The binder covers a patch on the bacterial sulfur reduction protein DsrE where strands, loops and helices meet, mixing hydrophobic surface with acidic and basic side chains. The binder is a 124-residue nanobody whose binding loops are CDR1, CDR2 and CDR3.

Target sequence: MNTDGKEKLFVVVNASGFNNMGRVKTALMFATVAAGADYRSVLYTVQDGVDIMIKGEIGKHEKCVPGSPSLSRRLNEALDAGVEILCCSQAVKNKGVEKKDLITGVGIAGAMTLIQLTAQARGILTF

Starting binder: DVQLVESGGGLVHPGGSLRLSCAASGRTFSTYYMGWFRQAPGKDREFVAAINMDDGITYYADSVQGRFTISRDNDKNSVYLQMNSLKPEDTAVYYCAAKRRNRGRLYPENVDYWGRGTQVTVSS

All structures and binding changes here are computed predictions, not observations. Numbering runs sequentially along each chain, without an antibody scheme, and residues belong to the binder unless marked as the target's. Each candidate is made from the incumbent, the best design so far.

## Candidate 1

Do Tyr33 to Trp and Tyr59 to Arg weaken the interaction? Tyr33 in CDR1 rests against target Glu84, and Tyr59 in CDR2 lies along target Gly105, Val106 and Gly107.

Result: Yes, predicted binding is far weaker. No reliable bound arrangement emerges, and the two effects cannot be separated here.

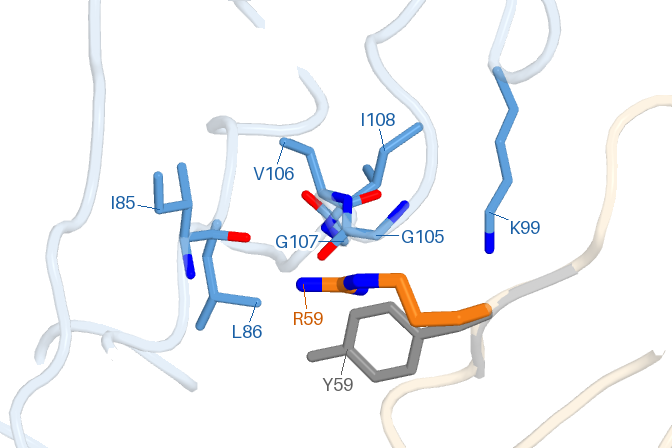
Tyr59 to Arg, overlaid on the earlier pose, with the old side chain gray, the new one orange and target residues, including Gly105 to Gly107, blue. The close-ups each come from a single predicted structure, whose polar contacts are dashed; the discussion ignores those that don't recur across predictions.

## Candidate 2

Which is predicted to bind more strongly, the incumbent or a variant with Ile57 to Leu and Gly104 to Arg? Ile57 in CDR2 contacts target Leu86, while Gly104 in CDR3 grazes target Leu79 through Gly82.

Result: The incumbent, by a wide predicted margin. The variant cannot be placed with confidence, and either change could be responsible.

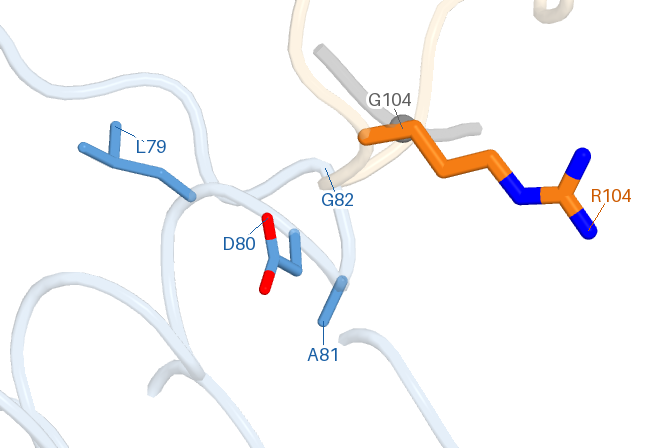
Gly104 to Arg, overlaid on the earlier pose beside target Leu79 through Gly82.

## Candidate 3

Would Gly104 to Gln alone raise or lower binding? The glycine skims the end of the target helix carrying Leu79 and Asp80.

Result: Lower it sharply, the prediction says, leaving no dependable pose. There may be little room for a side chain, or the loop may need glycine's backbone flexibility.

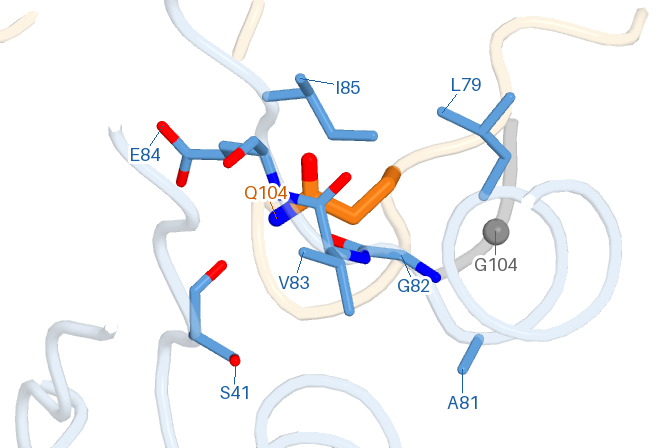
Gly104 to Gln, overlaid on the earlier pose near target Leu79, Gly82 and Glu84.

## Candidate 4

Is a variant with Asp55 to Asn and Arg105 to Lys likely to gain or lose affinity? Asp55 in CDR2 forms a salt bridge with target Arg40. Arg105 in CDR3 forms one with target Asp80, hydrogen-bonds to target Asn76 and leans on target Leu79.

Result: It is predicted to lose a great deal. With no trustworthy pose, the contacts cannot say which change matters.

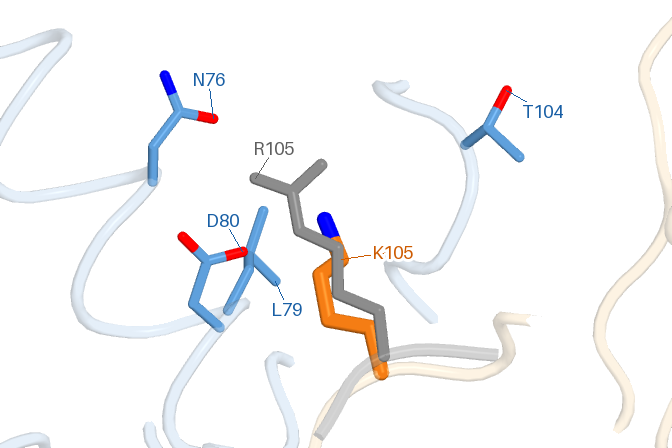
Arg105 to Lys, overlaid on the earlier pose by target Asn76, Leu79 and Asp80.

## Candidate 5

What would you expect from Asp54 to Glu and Leu106 to Tyr? Asp54 in CDR2 only just reaches target Arg40, and Leu106 in CDR3 makes no lasting contact.

Result: Expect stronger binding, and both changes carry forward. Glu54 forms salt bridges with target Lys6 and Arg40, while Tyr106 finds no steady partner. Elsewhere, Tyr33 hydrogen-bonds to target Glu84, Arg103 pairs with target Asp38 and Arg105 adds a backbone hydrogen bond to target Asp80, though Thr31 leaves target Glu7. Glutamate's longer reach is a plausible cause, but neither change is tested alone.

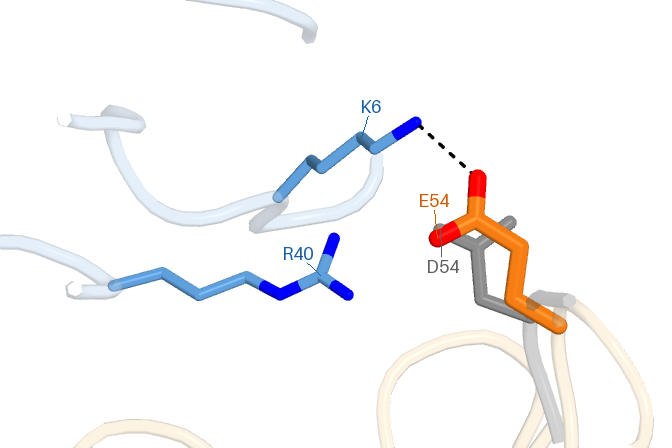
Asp54 to Glu, with target Lys6 and Arg40.

## Candidate 6

Do Ser30 to Gln and Arg103 to Lys weaken the interaction? Ser30 in CDR1 brushes target Asp4, and Arg103 in CDR3 has its salt bridge to target Asp38.

Result: No, predicted binding is essentially unaffected, and the incumbent stays. Neither new residue holds the target steadily, and the links from Glu54 to target Lys6 and Asn102 to target Asp38 lapse, as does Arg105's backbone bond. These contacts appear dispensable.

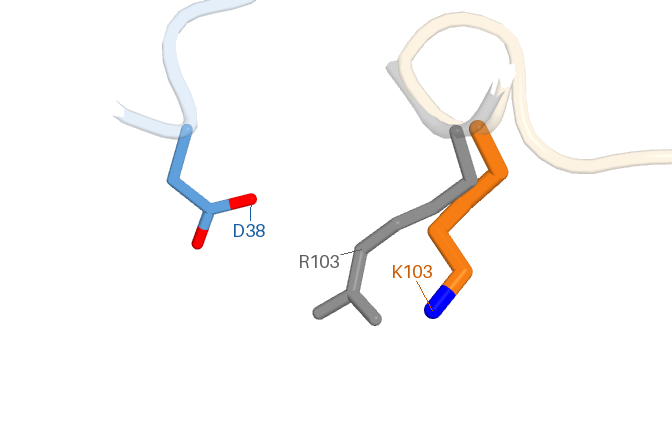
Arg103 to Lys, with target Asp38.

## Candidate 7

How does Arg101 to Tyr with Asn102 to Ile rank against the incumbent? Both CDR3 residues lie against target Arg40, despite Arg101's like charge. Arg101 also pairs with target Glu7, and Asn102 hydrogen-bonds to target Asp38.

Result: The incumbent is predicted to bind far more strongly. The variant has no convincing pose, perhaps because greasier side chains suit this charged patch poorly.

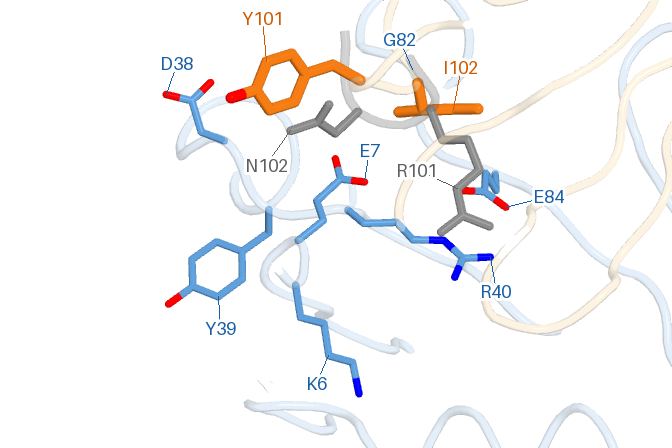
Arg101 to Tyr and Asn102 to Ile, near target Glu7, Asp38 and Arg40.

## Candidate 8

Would Arg101 to Lys and Asn102 to Arg raise or lower binding? The same contacts with target Glu7, Asp38 and Arg40 are involved.

Result: Lower it greatly, as modelled, with no settled placement. Positive charge alone seems insufficient, and adding more beside target Arg40 may cause repulsion.

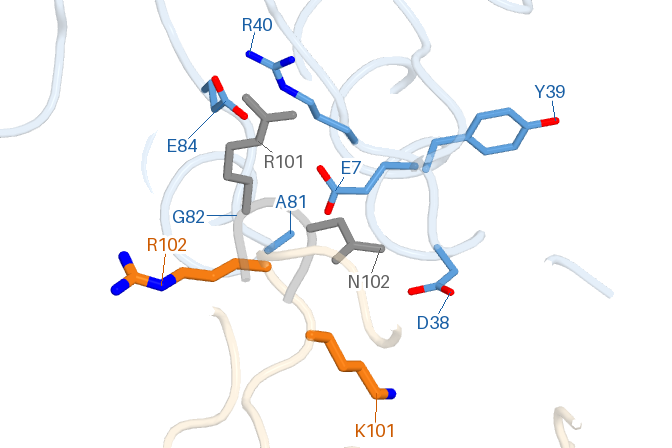
Arg101 to Lys and Asn102 to Arg, near target Glu7, Asp38 and Arg40.

## Candidate 9

Is affinity likely to rise or fall with Tyr33 to Trp and Gly104 to Arg? Tyr33 touches and hydrogen-bonds to target Glu84, and Gly104 grazes target Asp80 through Gly82.

Result: Predicted affinity falls steeply, and the pose is uncertain. Losing Gly104 could suffice, as candidate 3 suggests, so tryptophan's own effect remains unknown.

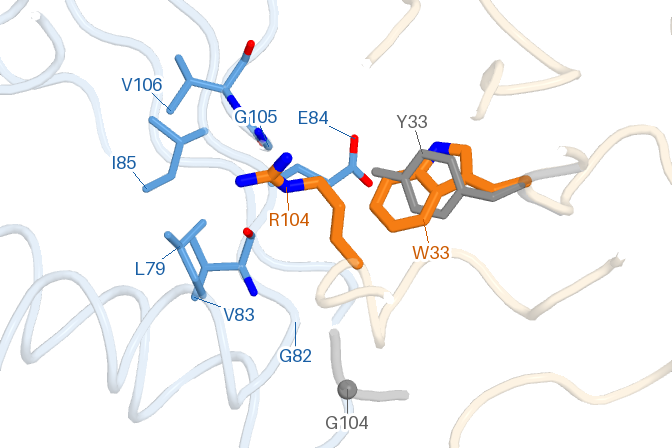
Tyr33 to Trp and Gly104 to Arg, overlaid on the earlier pose near target Leu79, Gly82 and Glu84.

## Candidate 10

What would you expect from Asp55 to Leu? In the incumbent, this aspartate only brushes target Arg40.

Result: Expect stronger binding, and Leu55 joins the incumbent. It settles against target Thr113, while Ile57 gains contact with target Gly107 and Thr58 a hydrogen bond to target Lys99. Links to target Lys6 and Asp38 drop away. Nonpolar packing probably serves better here than a charge without a close partner.

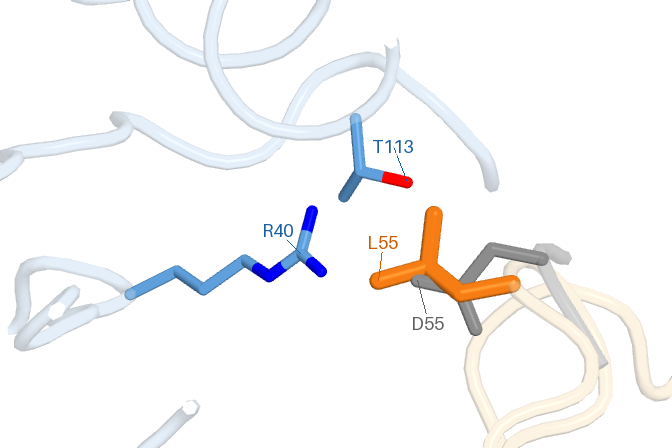
Asp55 to Leu, with target Arg40 and Thr113.

## Candidate 11

Does Arg105 to Tyr weaken the interaction? The arginine engages target Asn76, Leu79 and Asp80 along a helix.

Result: Yes, severely in the prediction. Tyr105 touches target Leu79 and Gly105 but makes neither the hydrogen bond nor the salt bridge. A new hydrogen bond from Tyr107 to target Asp80 apparently cannot compensate.

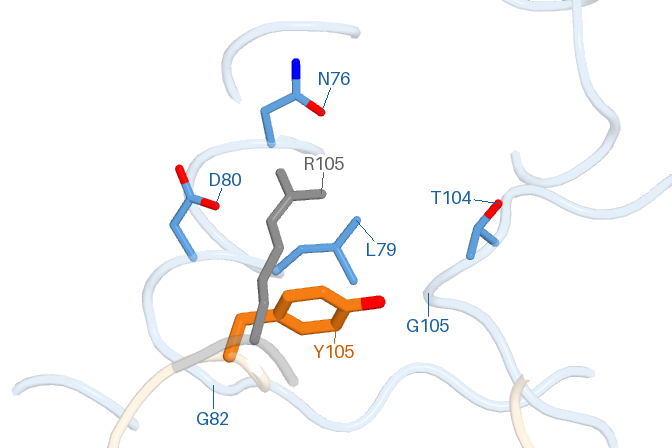
Arg105 to Tyr, with target Asn76, Leu79, Asp80 and Gly105.

## Candidate 12

Which is expected to bind more strongly, the incumbent or a variant with Leu55 to Asn and Tyr59 to Ser? Leu55 meets target Thr113, and Tyr59 covers target Gly105 through Gly107.

Result: The incumbent is computed to be much stronger, and the variant lacks a credible pose. Both changes remove nonpolar surface, so either may cost packing.

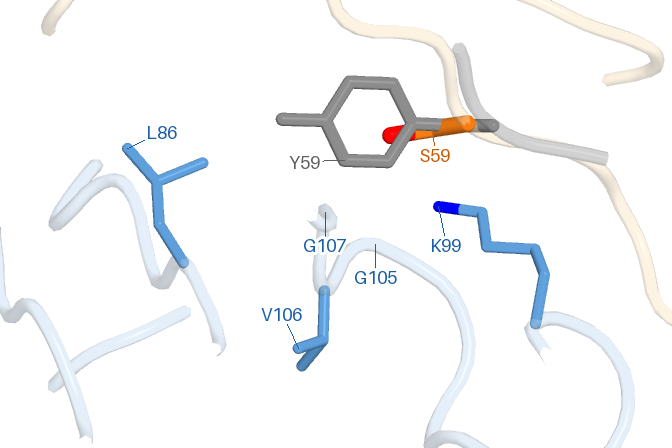
Tyr59 to Ser, near target Leu86 and Gly105 through Gly107.

## Candidate 13

Would Tyr59 to Arg alone raise or lower binding? The ring lies across target Gly105, Val106 and Gly107.

Result: It is expected to lower it greatly, with no reliable pose. The target's glycines leave backbone exposed, which probably suits a flat ring better than a flexible, charged chain.

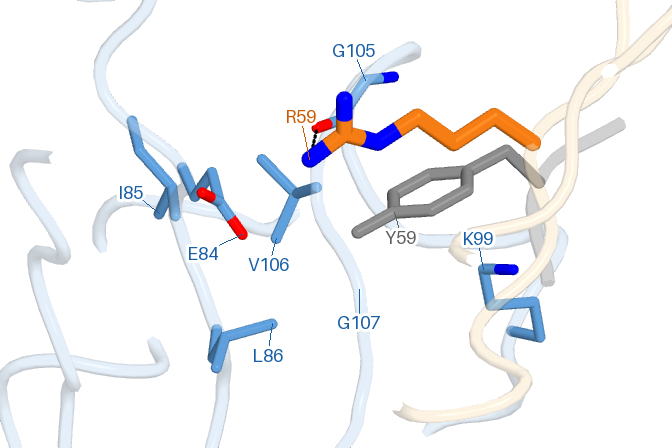
Tyr59 to Arg, near target Lys99 and Gly105 through Gly107.

## Candidate 14

Is Arg105 to Lys alone likely to gain or lose affinity? The arginine's partners are still target Asn76, Leu79 and Asp80.

Result: A large loss is predicted. Lysine keeps the packing and salt bridge but misses target Asn76, and hydrogen bonds from Tyr33 and Thr58 also disappear. Arginine's branched tip, able to bond with two partners at once, seems to matter beyond its charge.

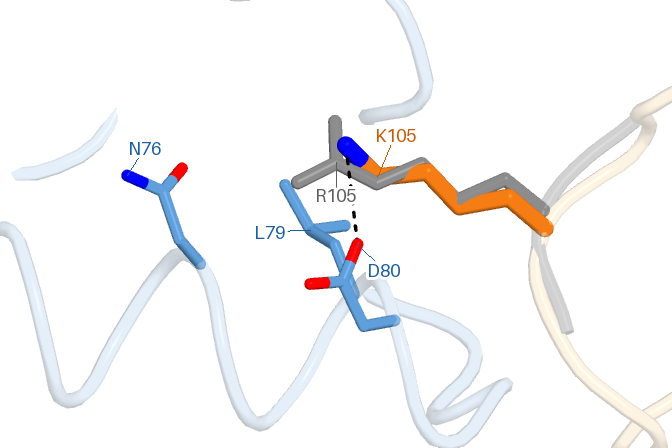
Arg105 to Lys, with target Asn76, Leu79 and Asp80.

## Candidate 15

What would you expect from Thr58 to Gln? This CDR2 threonine hydrogen-bonds to target Lys99 through both backbone and side chain.

Result: Expect roughly unchanged binding, so Thr58 stays. The backbone bond survives, while the side-chain bond and Gln65's contact with target Lys99 go, suggesting that those two add little.

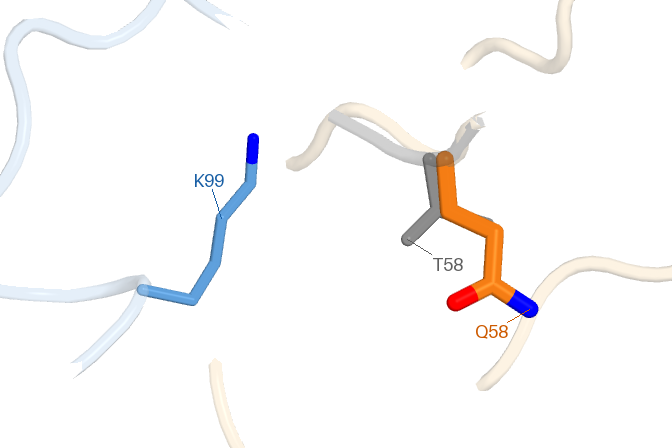
Thr58 to Gln, with target Lys99.

## Candidate 16

Does Ser30 to Asp weaken the interaction? The serine now has no regular target contact.

Result: No, modelled binding is about the same, and the incumbent stands. Asp30 merely grazes target Lys6, and Thr58 loses a hydrogen bond to target Lys99. Position 30 appears peripheral.

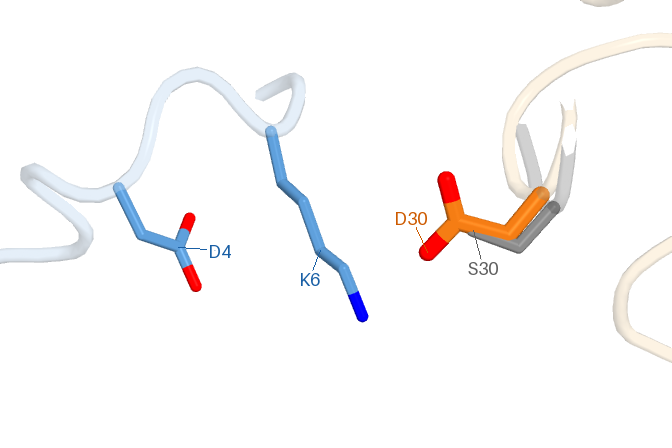
Ser30 to Asp, with target Asp4 and Lys6.

## Candidate 17

How does Ile57 to Asn rank against the incumbent? The isoleucine nestles against target Leu86, Gly107 and Ala109.

Result: The incumbent's predicted binding is far stronger. Asn57 still touches target Gly107 and hydrogen-bonds to the backbone of target Ile108, but leaves target Leu86 and Ala109. Some contacts with target Glu84 and Lys99 also vanish. The new bond probably cannot replace hydrophobic packing.

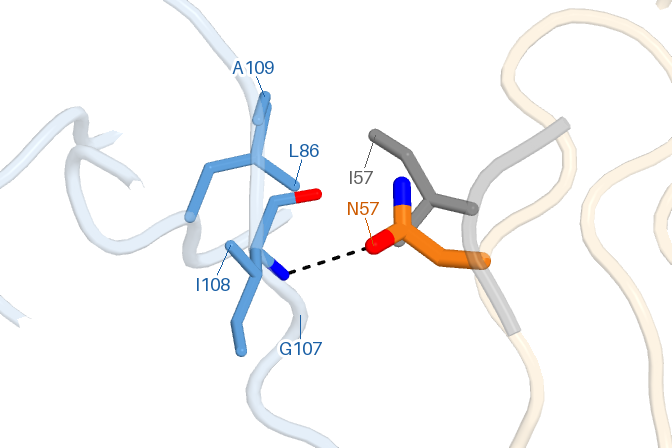
Ile57 to Asn, with target Leu86, Gly107, Ile108 and Ala109.

## Candidate 18

Would Tyr59 to Phe and Arg105 to Asn raise or lower binding? Tyr59 covers target Gly105 through Gly107, and Arg105 holds target Asn76, Leu79 and Asp80.

Result: Lower it substantially, by prediction, leaving the pose unresolved. Phenylalanine keeps the ring, so the lost arginine is the likelier cause, though Phe59 is untested alone.

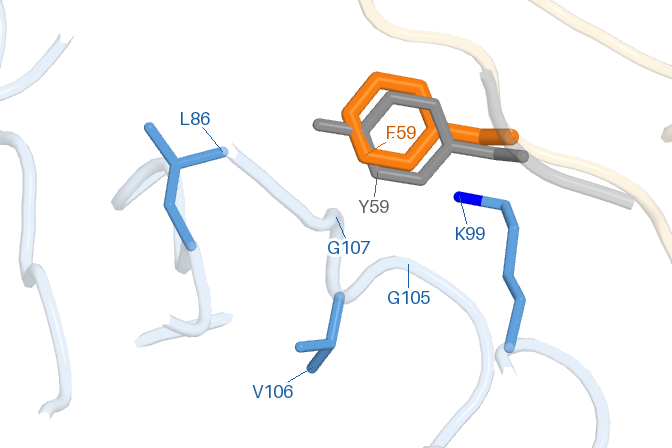
Tyr59 to Phe, near target Gly105 through Gly107.

## What does this target want from a binder?

The best design carries Asp54 to Glu, Asp55 to Leu and Leu106 to Tyr. It is predicted to bind far better than the start, with a confidently modelled interface.

Final binder: DVQLVESGGGLVHPGGSLRLSCAASGRTFSTYYMGWFRQAPGKDREFVAAINMELGITYYADSVQGRFTISRDNDKNSVYLQMNSLKPEDTAVYYCAAKRRNRGRYYPENVDYWGRGTQVTVSS

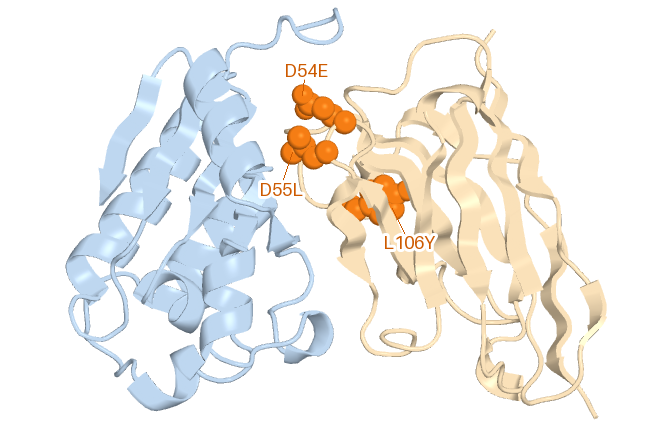
The final complex, with the target pale blue, the binder pale orange and the changed side chains as orange spheres.

The predictions favor hydrophobic packing from CDR2: Leu55 on target Thr113, Ile57 on target Leu86 and Ala109, and the Tyr59 ring over target Gly105 through Gly107. In CDR3, they favor glycine at 104 and arginine at 105, spanning target Asn76 and Asp80.

Paired changes give less direct support for Glu54 reaching target Arg40, Tyr33 bonding to target Glu84, and Arg101 and Asn102 at the charged patch around target Arg40. Positions 30, 58 and 103 tolerate the replacements tried, without gain.

The predictions argue against a long side chain at 104, a polar one at 57, arginine at 59, and replacing Arg105, even with lysine.